Nanobody mutations against a Variovorax DUF1488 protein

The target is a DUF1488 domain-containing protein from Variovorax: MDFEGIYCFDTATVRFAIYPDGRDGARIIAQISEETLHDVFGTRNLGDRLLDTCKTHFVALSAAALRCHRANPKAPICLTIDDFSPRALPRSANDHDATSGAPVAA

Its modelled binding site combines loops with neighboring strand and helix residues. The binder is a nanobody that starts as: EVQLVESGGGLVQPGGSLTLSCAASGFTVSDARMAWYRQAPGKKRELVAGINPDGGTAYMDSVKGRFTISRDNAKNSVYLQMNSLRAEDTAVYYCARLIISGGGGVKSIHWGQGTLVTVSS

In silico complex, binder last:
Amino acid sequence: MDFEGIYCFDTATVRFAIYPDGRDGARIIAQISEETLHDVFGTRNLGDRLLDTCKTHFVALSAAALRCHRANPKAPICLTIDDFSPRALPRSANDHDATSGAPVAA
Amino acid sequence: EVQLVESGGGLVQPGGSLTLSCAASGFTVSDARMAWYRQAPGKKRELVAGINPDGGTAYMDSVKGRFTISRDNAKNSVYLQMNSLRAEDTAVYYCARLIISGGGGVKSIHWGQGTLVTVSS
């Protein structure tokens, strides 16, 4: 699934789309601050180049956003560093555990 | 006190160039999130270009490749180089300092007085 997002300079955030029910289903918008992107992924990318960081780490971003969406489907999705900690990967939500080798957690 | 003073606006023909300057006082530009906004008559003020303390830049799509934001830390100033100007670039241009909340979102904005750019044949 390709990353779809924009960098919002005036709020210092990236807003991006997830499709919980596949591309034919609902399009849900999540956001993440540039500070959180730097803290979680250690990126050297700046400004508009943060979209490249998001493309590289889209598996982790979409997984965190999906967890937030399923936990509270009506709430806005605003990712924080806690959404990427090892404790954010509950056993029941990750049957295949394919993300265990991903750069999750600090 | 914070002050932002824009200069460099004027009348220019389509395809021409202008450099806008923003002299800042009351804070250090290199520590600040700085931006250029513009407002055409009857339209909403819109972000044109921004530069954050770490040097990262962002541009609205319609100006990418034509406009360049920069800063000179020794002069405590921010610039907007505008090339290949078009009639739709006609607006009052404002220098701004954005204060962002932790985790994102605008806390406050300090505005300059504005400088008029008119692109007309």

The site centers on target residues Tyr7 to Thr13, Glu34, and Leu46 to Asp48. Numbering is sequential along each chain, not by an antibody scheme. All structures and binding effects here are computed, so they are plausible estimates rather than measurements. Each variant mutates the reference, the best binder design so far, and is compared with it.

Problem: In CDR3, Ile100 rests against target Thr11 and Ala12, while Gly103 grazes target Ser33. What do I100H and G103K do together?

Solution: Predicted affinity is much lower, and no reliable binding arrangement emerges. Polar histidine may suit the site poorly, but this pair does not separate the two mutations.

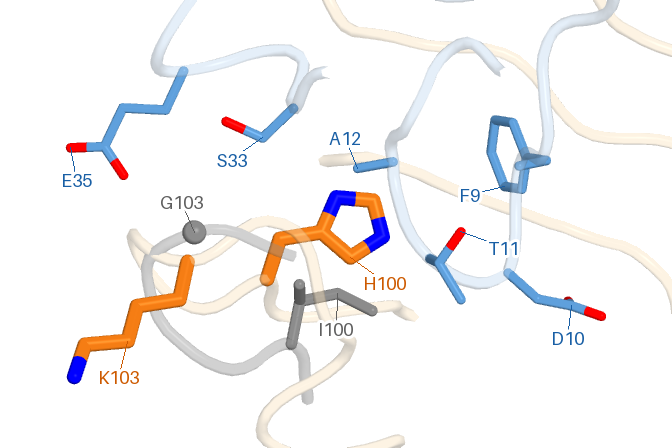
I100H and G103K near target Thr11, Ala12 and Ser33, with old side chains gray, new ones orange and target residues blue. Only one of the repeated predictions is pictured each time, with dashes for its possible hydrogen bonds; the discussion ignores those that don't recur across predictions.

Problem: Binder Gly103 lies at the edge of target Ser33, and Val106 sits against target Thr11. How does G103R with V106L fare?

Solution: The calculation favors this variant, which becomes the reference. Arg103 reaches target Thr80, Leu106 brushes target Asp10 and Thr11, and binder Arg33 gains contact with target Ala12. Either mutation could be responsible.

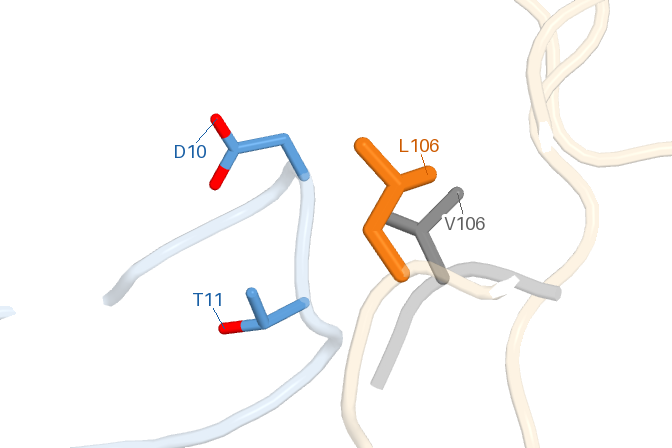
V106L beside target Asp10 and Thr11.

Problem: Binder Leu106 only lightly touches target Asp10 and Thr11. What happens when L106V restores valine, with Arg103 retained?

Solution: The reversal is predicted to destabilize the complex greatly, although Val106 packs against target Asp10. Leucine evidently matters in this background, for reasons its light contacts do not reveal.

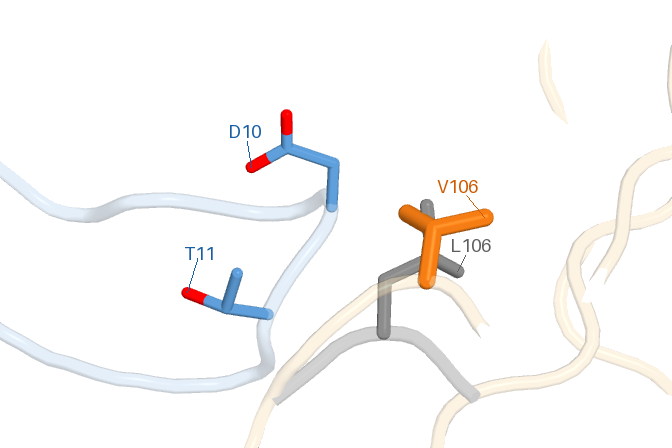
L106V beside target Asp10 and Thr11.

Problem: Arg33 in CDR1 forms a salt bridge with target Glu34, hydrogen-bonds to target Tyr7 and the Phe9 backbone, and lies against Phe9 and Ala12. What follows from R33M?

Solution: It is strongly disfavored by the calculation, and the binder cannot be placed with confidence. Methionine is long but lacks arginine's charge and hydrogen-bond donors, which this site probably needs.

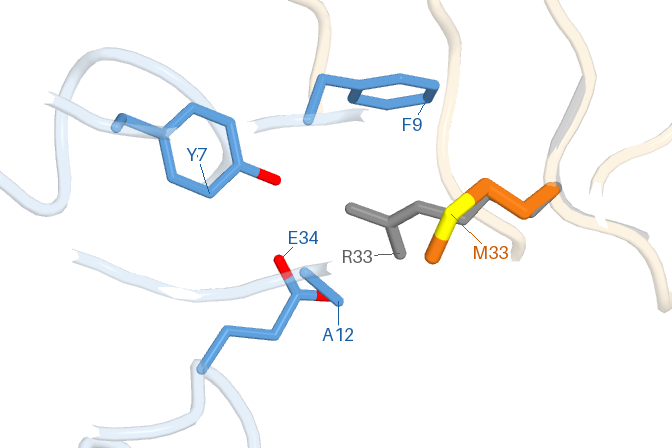
R33M overlaid on the reference pose, with target Tyr7, Phe9, Ala12 and Glu34.

Problem: Binder Leu106 skims target Asp10 and Thr11. How does its isomer compare in L106I?

Solution: Predicted affinity is far lower. Ile106 contacts target Asp10, as valine did. Both branch at the beta carbon, so they may constrain the loop backbone in a way leucine does not.

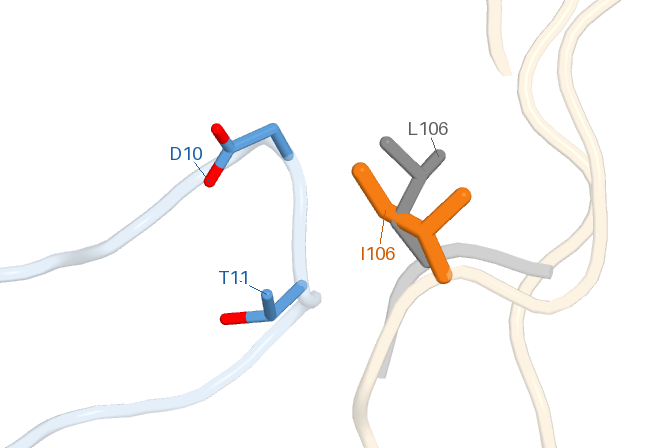
L106I next to target Asp10 and Thr11.

Problem: Binder Ile100 covers target Thr11 and Ala12. What does I100H do alone?

Solution: The calculation strongly disfavors it and finds no dependable pose. The target's small methyl-bearing side chains probably fit an aliphatic partner better than a polar ring.

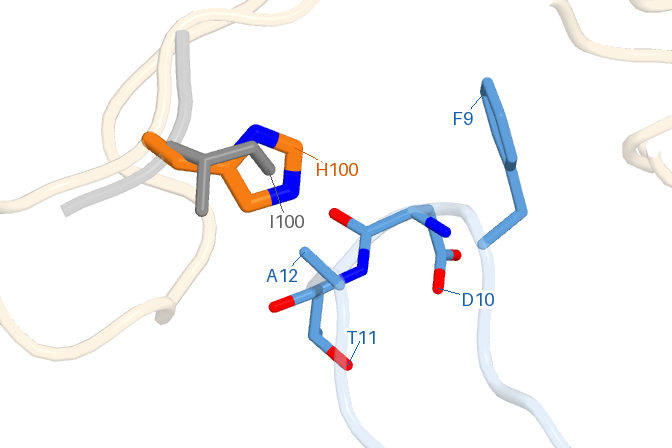
I100H overlaid on the reference pose, with target Phe9 through Ala12.

Problem: Binder Ala35 grazes target Phe9, and binder Gly104 brushes target Thr11, Thr13 and Ser33. What is the effect of A35S with G104P?

Solution: A large destabilization is predicted, with the binder's placement left uncertain. Proline may distort CDR3, or serine may bring unwelcome polarity near the aromatic ring.

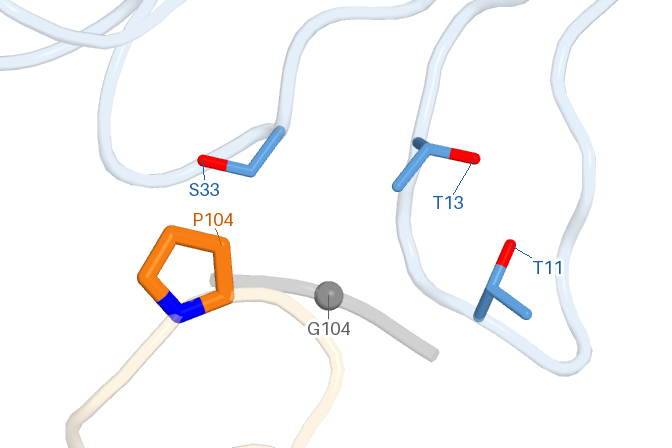
G104P near target Thr11, Thr13 and Ser33.

Problem: Binder Gly105 shares a backbone hydrogen bond with target Thr11. How does G105S fare?

Solution: Predicted affinity is about unchanged, and the reference keeps glycine. Ser105 makes only slight contact with target Thr11, suggesting that the hydrogen bond is dispensable or its loss is offset.

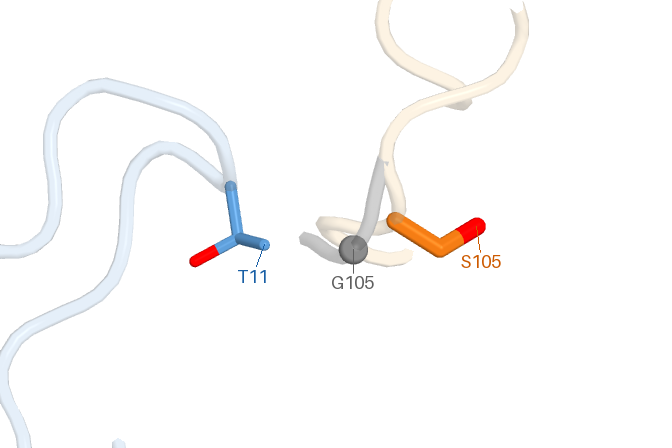
G105S beside target Thr11.

Problem: Binder Gly56 lightly contacts target Leu46 and Gly47, while binder Gly102 just reaches target Glu35. What comes of G56M with G102H?

Solution: The pair is disfavored by the calculation. Met56 packs against target Tyr7, Phe9, Leu46 and Gly47, and His102 still only grazes target Glu35. However, binder Thr57 loses its backbone bond to target Asp48, while binder Arg33 and Ala58 lose contact with target Ala12 and Tyr7, respectively. The added bulk may displace its neighbors.

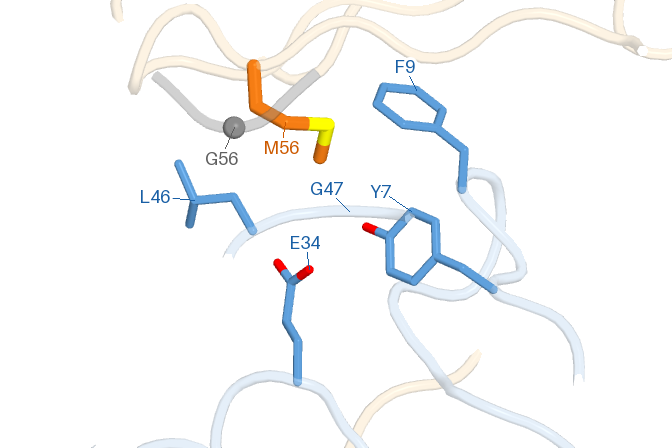
G56M among target Tyr7, Phe9, Leu46 and Gly47.

Problem: Binder Arg33 engages target Tyr7, Phe9, Ala12 and Glu34, and the backbone of binder Tyr59 hydrogen-bonds to target Asp48. What do R33S and Y59R do?

Solution: Predicted affinity is much lower, with no trustworthy pose. Given the R33M result, losing Arg33 is a likely cause, though Y59R may contribute.

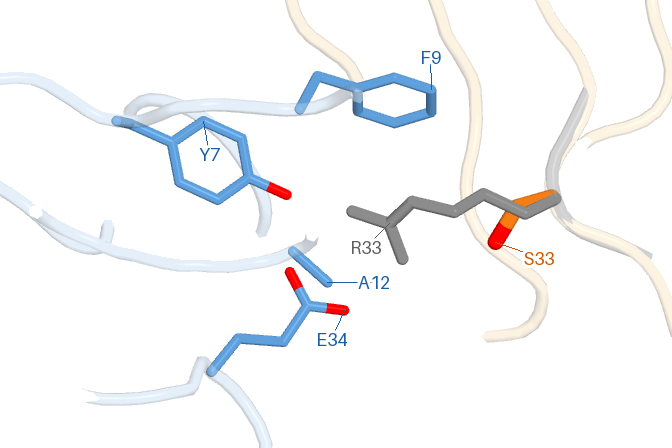
R33S overlaid on the reference pose, with target Tyr7, Phe9, Ala12 and Glu34.

Problem: Gly50 and Ile51 in CDR2 both skim target Phe9. How does G50P with I51L compare?

Solution: This variant is strongly disfavored, and the calculation settles on no clear arrangement. Proline may disturb the binder's strand or crowd target Phe9, but its effect is not isolated.

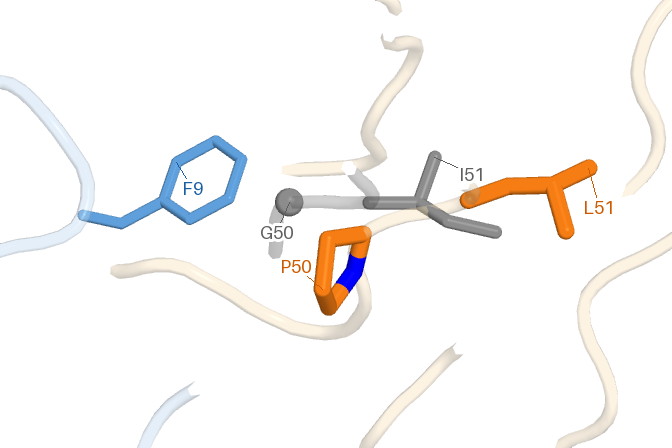
G50P and I51L beside target Phe9.

Problem: Binder Thr57 and Gly105 make backbone hydrogen bonds with target Asp48 and Thr11, respectively. What follows from T57R with G105L?

Solution: Together they are predicted to destabilize the complex. Arg57 keeps its backbone bond, whereas Leu105 has no consistent target contact. Since serine was tolerated at 105, leucine's bulk or the new arginine seems a likelier cause than the missing bond alone.

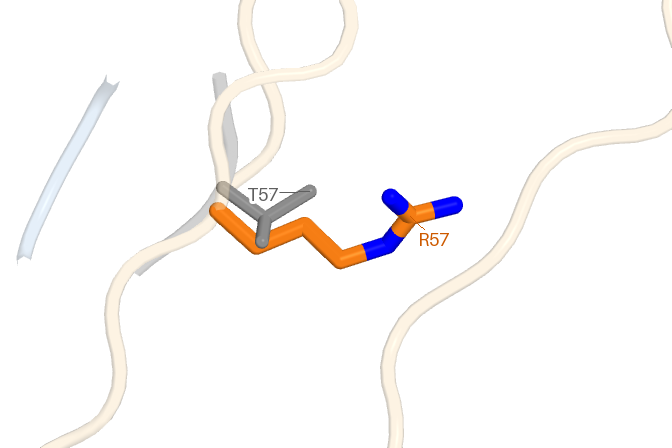
T57R, with no target residue close enough to be drawn.

Problem: Binder Gly50 makes glancing contact with target Phe9. What does G50Y do?

Solution: Predicted affinity is far lower, and the binding geometry is unresolved. The absence of a side chain probably leaves room for target Phe9 that tyrosine would occupy.

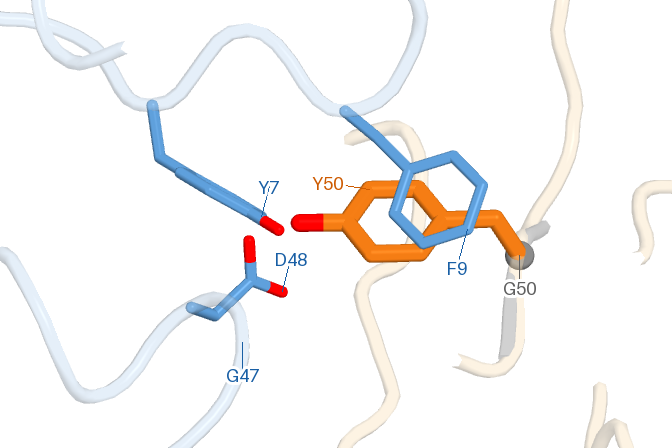
G50Y overlaid on the reference pose, with target Tyr7, Phe9, Gly47 and Asp48.

Problem: Leu98 in CDR3 lies against target Phe9 and Asp10. How does L98I fare?

Solution: It is favored by the calculation and joins the reference. Ile98 touches the same residues, so the contacts do not explain the gain; a subtly better fit is possible.

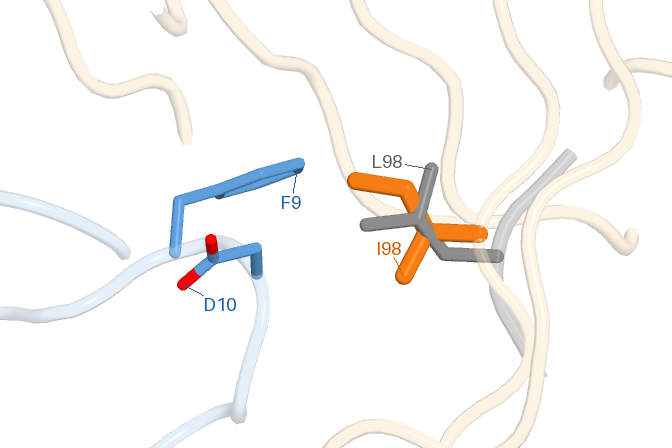
L98I beside target Phe9 and Asp10.

Problem: Binder Gly50 brushes target Phe9, and binder Asn52 packs against that same residue. What is the effect of G50F with N52L?

Solution: The pair is predicted to destabilize the complex severely, leaving no convincing pose. As with tyrosine, a ring at 50 probably crowds target Phe9. The share due to N52L is unknown.

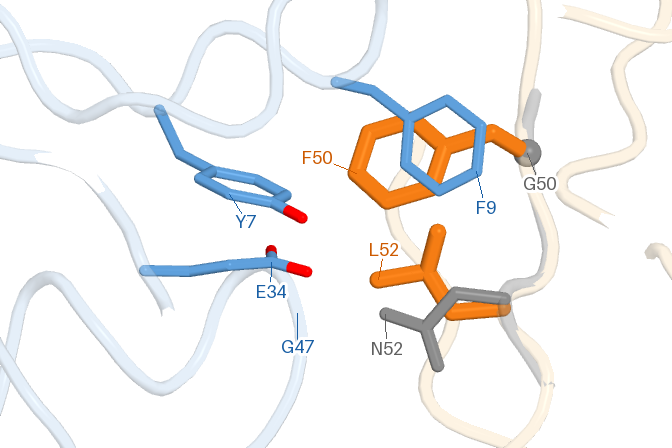
N52L and G50F overlaid on the reference pose, with target Tyr7, Phe9, Glu34 and Gly47.

Problem: Binder Asp54 rests on target Leu46, while binder Arg103 now only grazes target Ser33 and Thr80. What comes of D54K with R103G?

Solution: Predicted affinity is higher, and both mutations enter the reference. Lys54 retains contact with target Leu46, and Gly103 brushes target Ser33. Lysine may better suit a site bearing acidic residues, or glycine may relax CDR3; neither is tested alone.

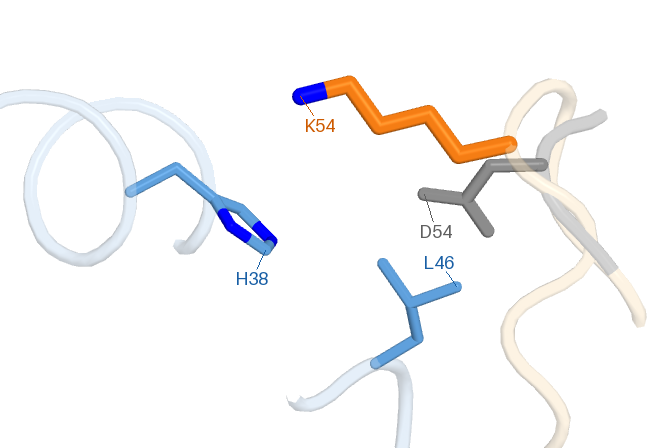
D54K near target His38 and Leu46.

Problem: Binder Ile51 has slight contact with target Phe9. How does I51M compare?

Solution: The calculation is essentially indifferent, so isoleucine stays. Met51 touches target Phe9 just as lightly, suggesting that either hydrophobic side chain serves.

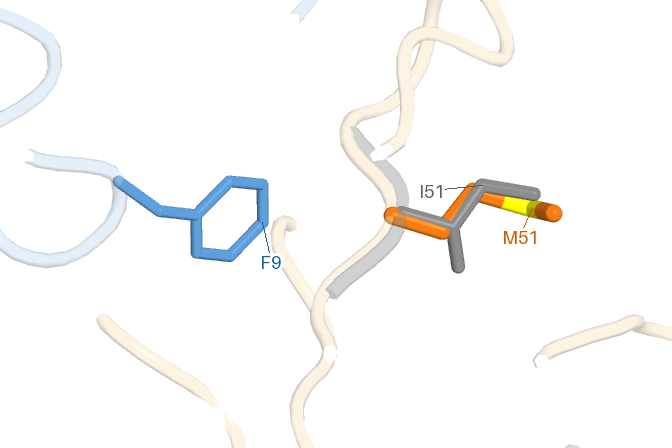
I51M beside target Phe9.

The best design carries D54K, L98I and V106L, with a confidently modelled interface and much higher predicted affinity than the start: EVQLVESGGGLVQPGGSLTLSCAASGFTVSDARMAWYRQAPGKKRELVAGINPKGGTAYMDSVKGRFTISRDNAKNSVYLQMNSLRAEDTAVYYCARIIISGGGGLKSIHWGQGTLVTVSS

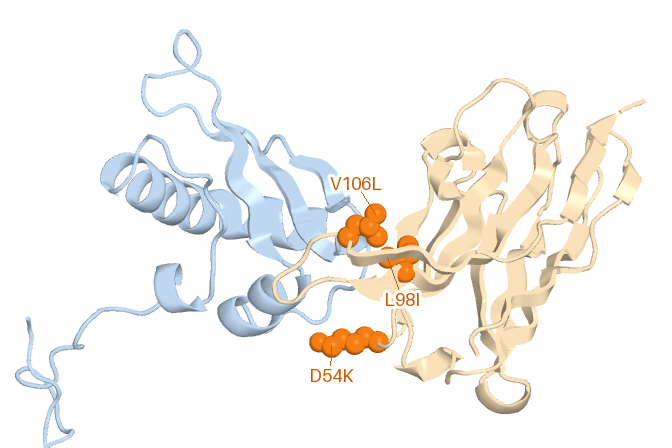
The final complex, with the target pale blue, the binder pale orange and side chains that differ from the start as orange spheres.

The predictions favor a binder that surrounds target Phe9, here using Arg33, Leu47, Asn52, Ala58 and Ile98. They favor arginine at binder position 33, where it pairs with target Glu34 and hydrogen-bonds to the Phe9 backbone. In CDR3 they prefer aliphatic side chains of particular shapes: isoleucine at 98, isoleucine at 100 against target Thr11 and Ala12, and leucine at 106.

Polar contacts complete the modelled interface. Binder Asn52 hydrogen-bonds to target Glu34, while the backbones of binder Thr57 and Tyr59 and the charge of Lys64 hold target Asp48. Binder Lys54 and Gly103 are favored as a pair.

The predictions argue against replacing binder Arg33, putting histidine at 100, using valine or isoleucine at 106, or exchanging Gly50 for an aromatic residue. Proline at 50 or 104 and bulk at 56 or 105 are also suspect, although each appears only alongside another mutation.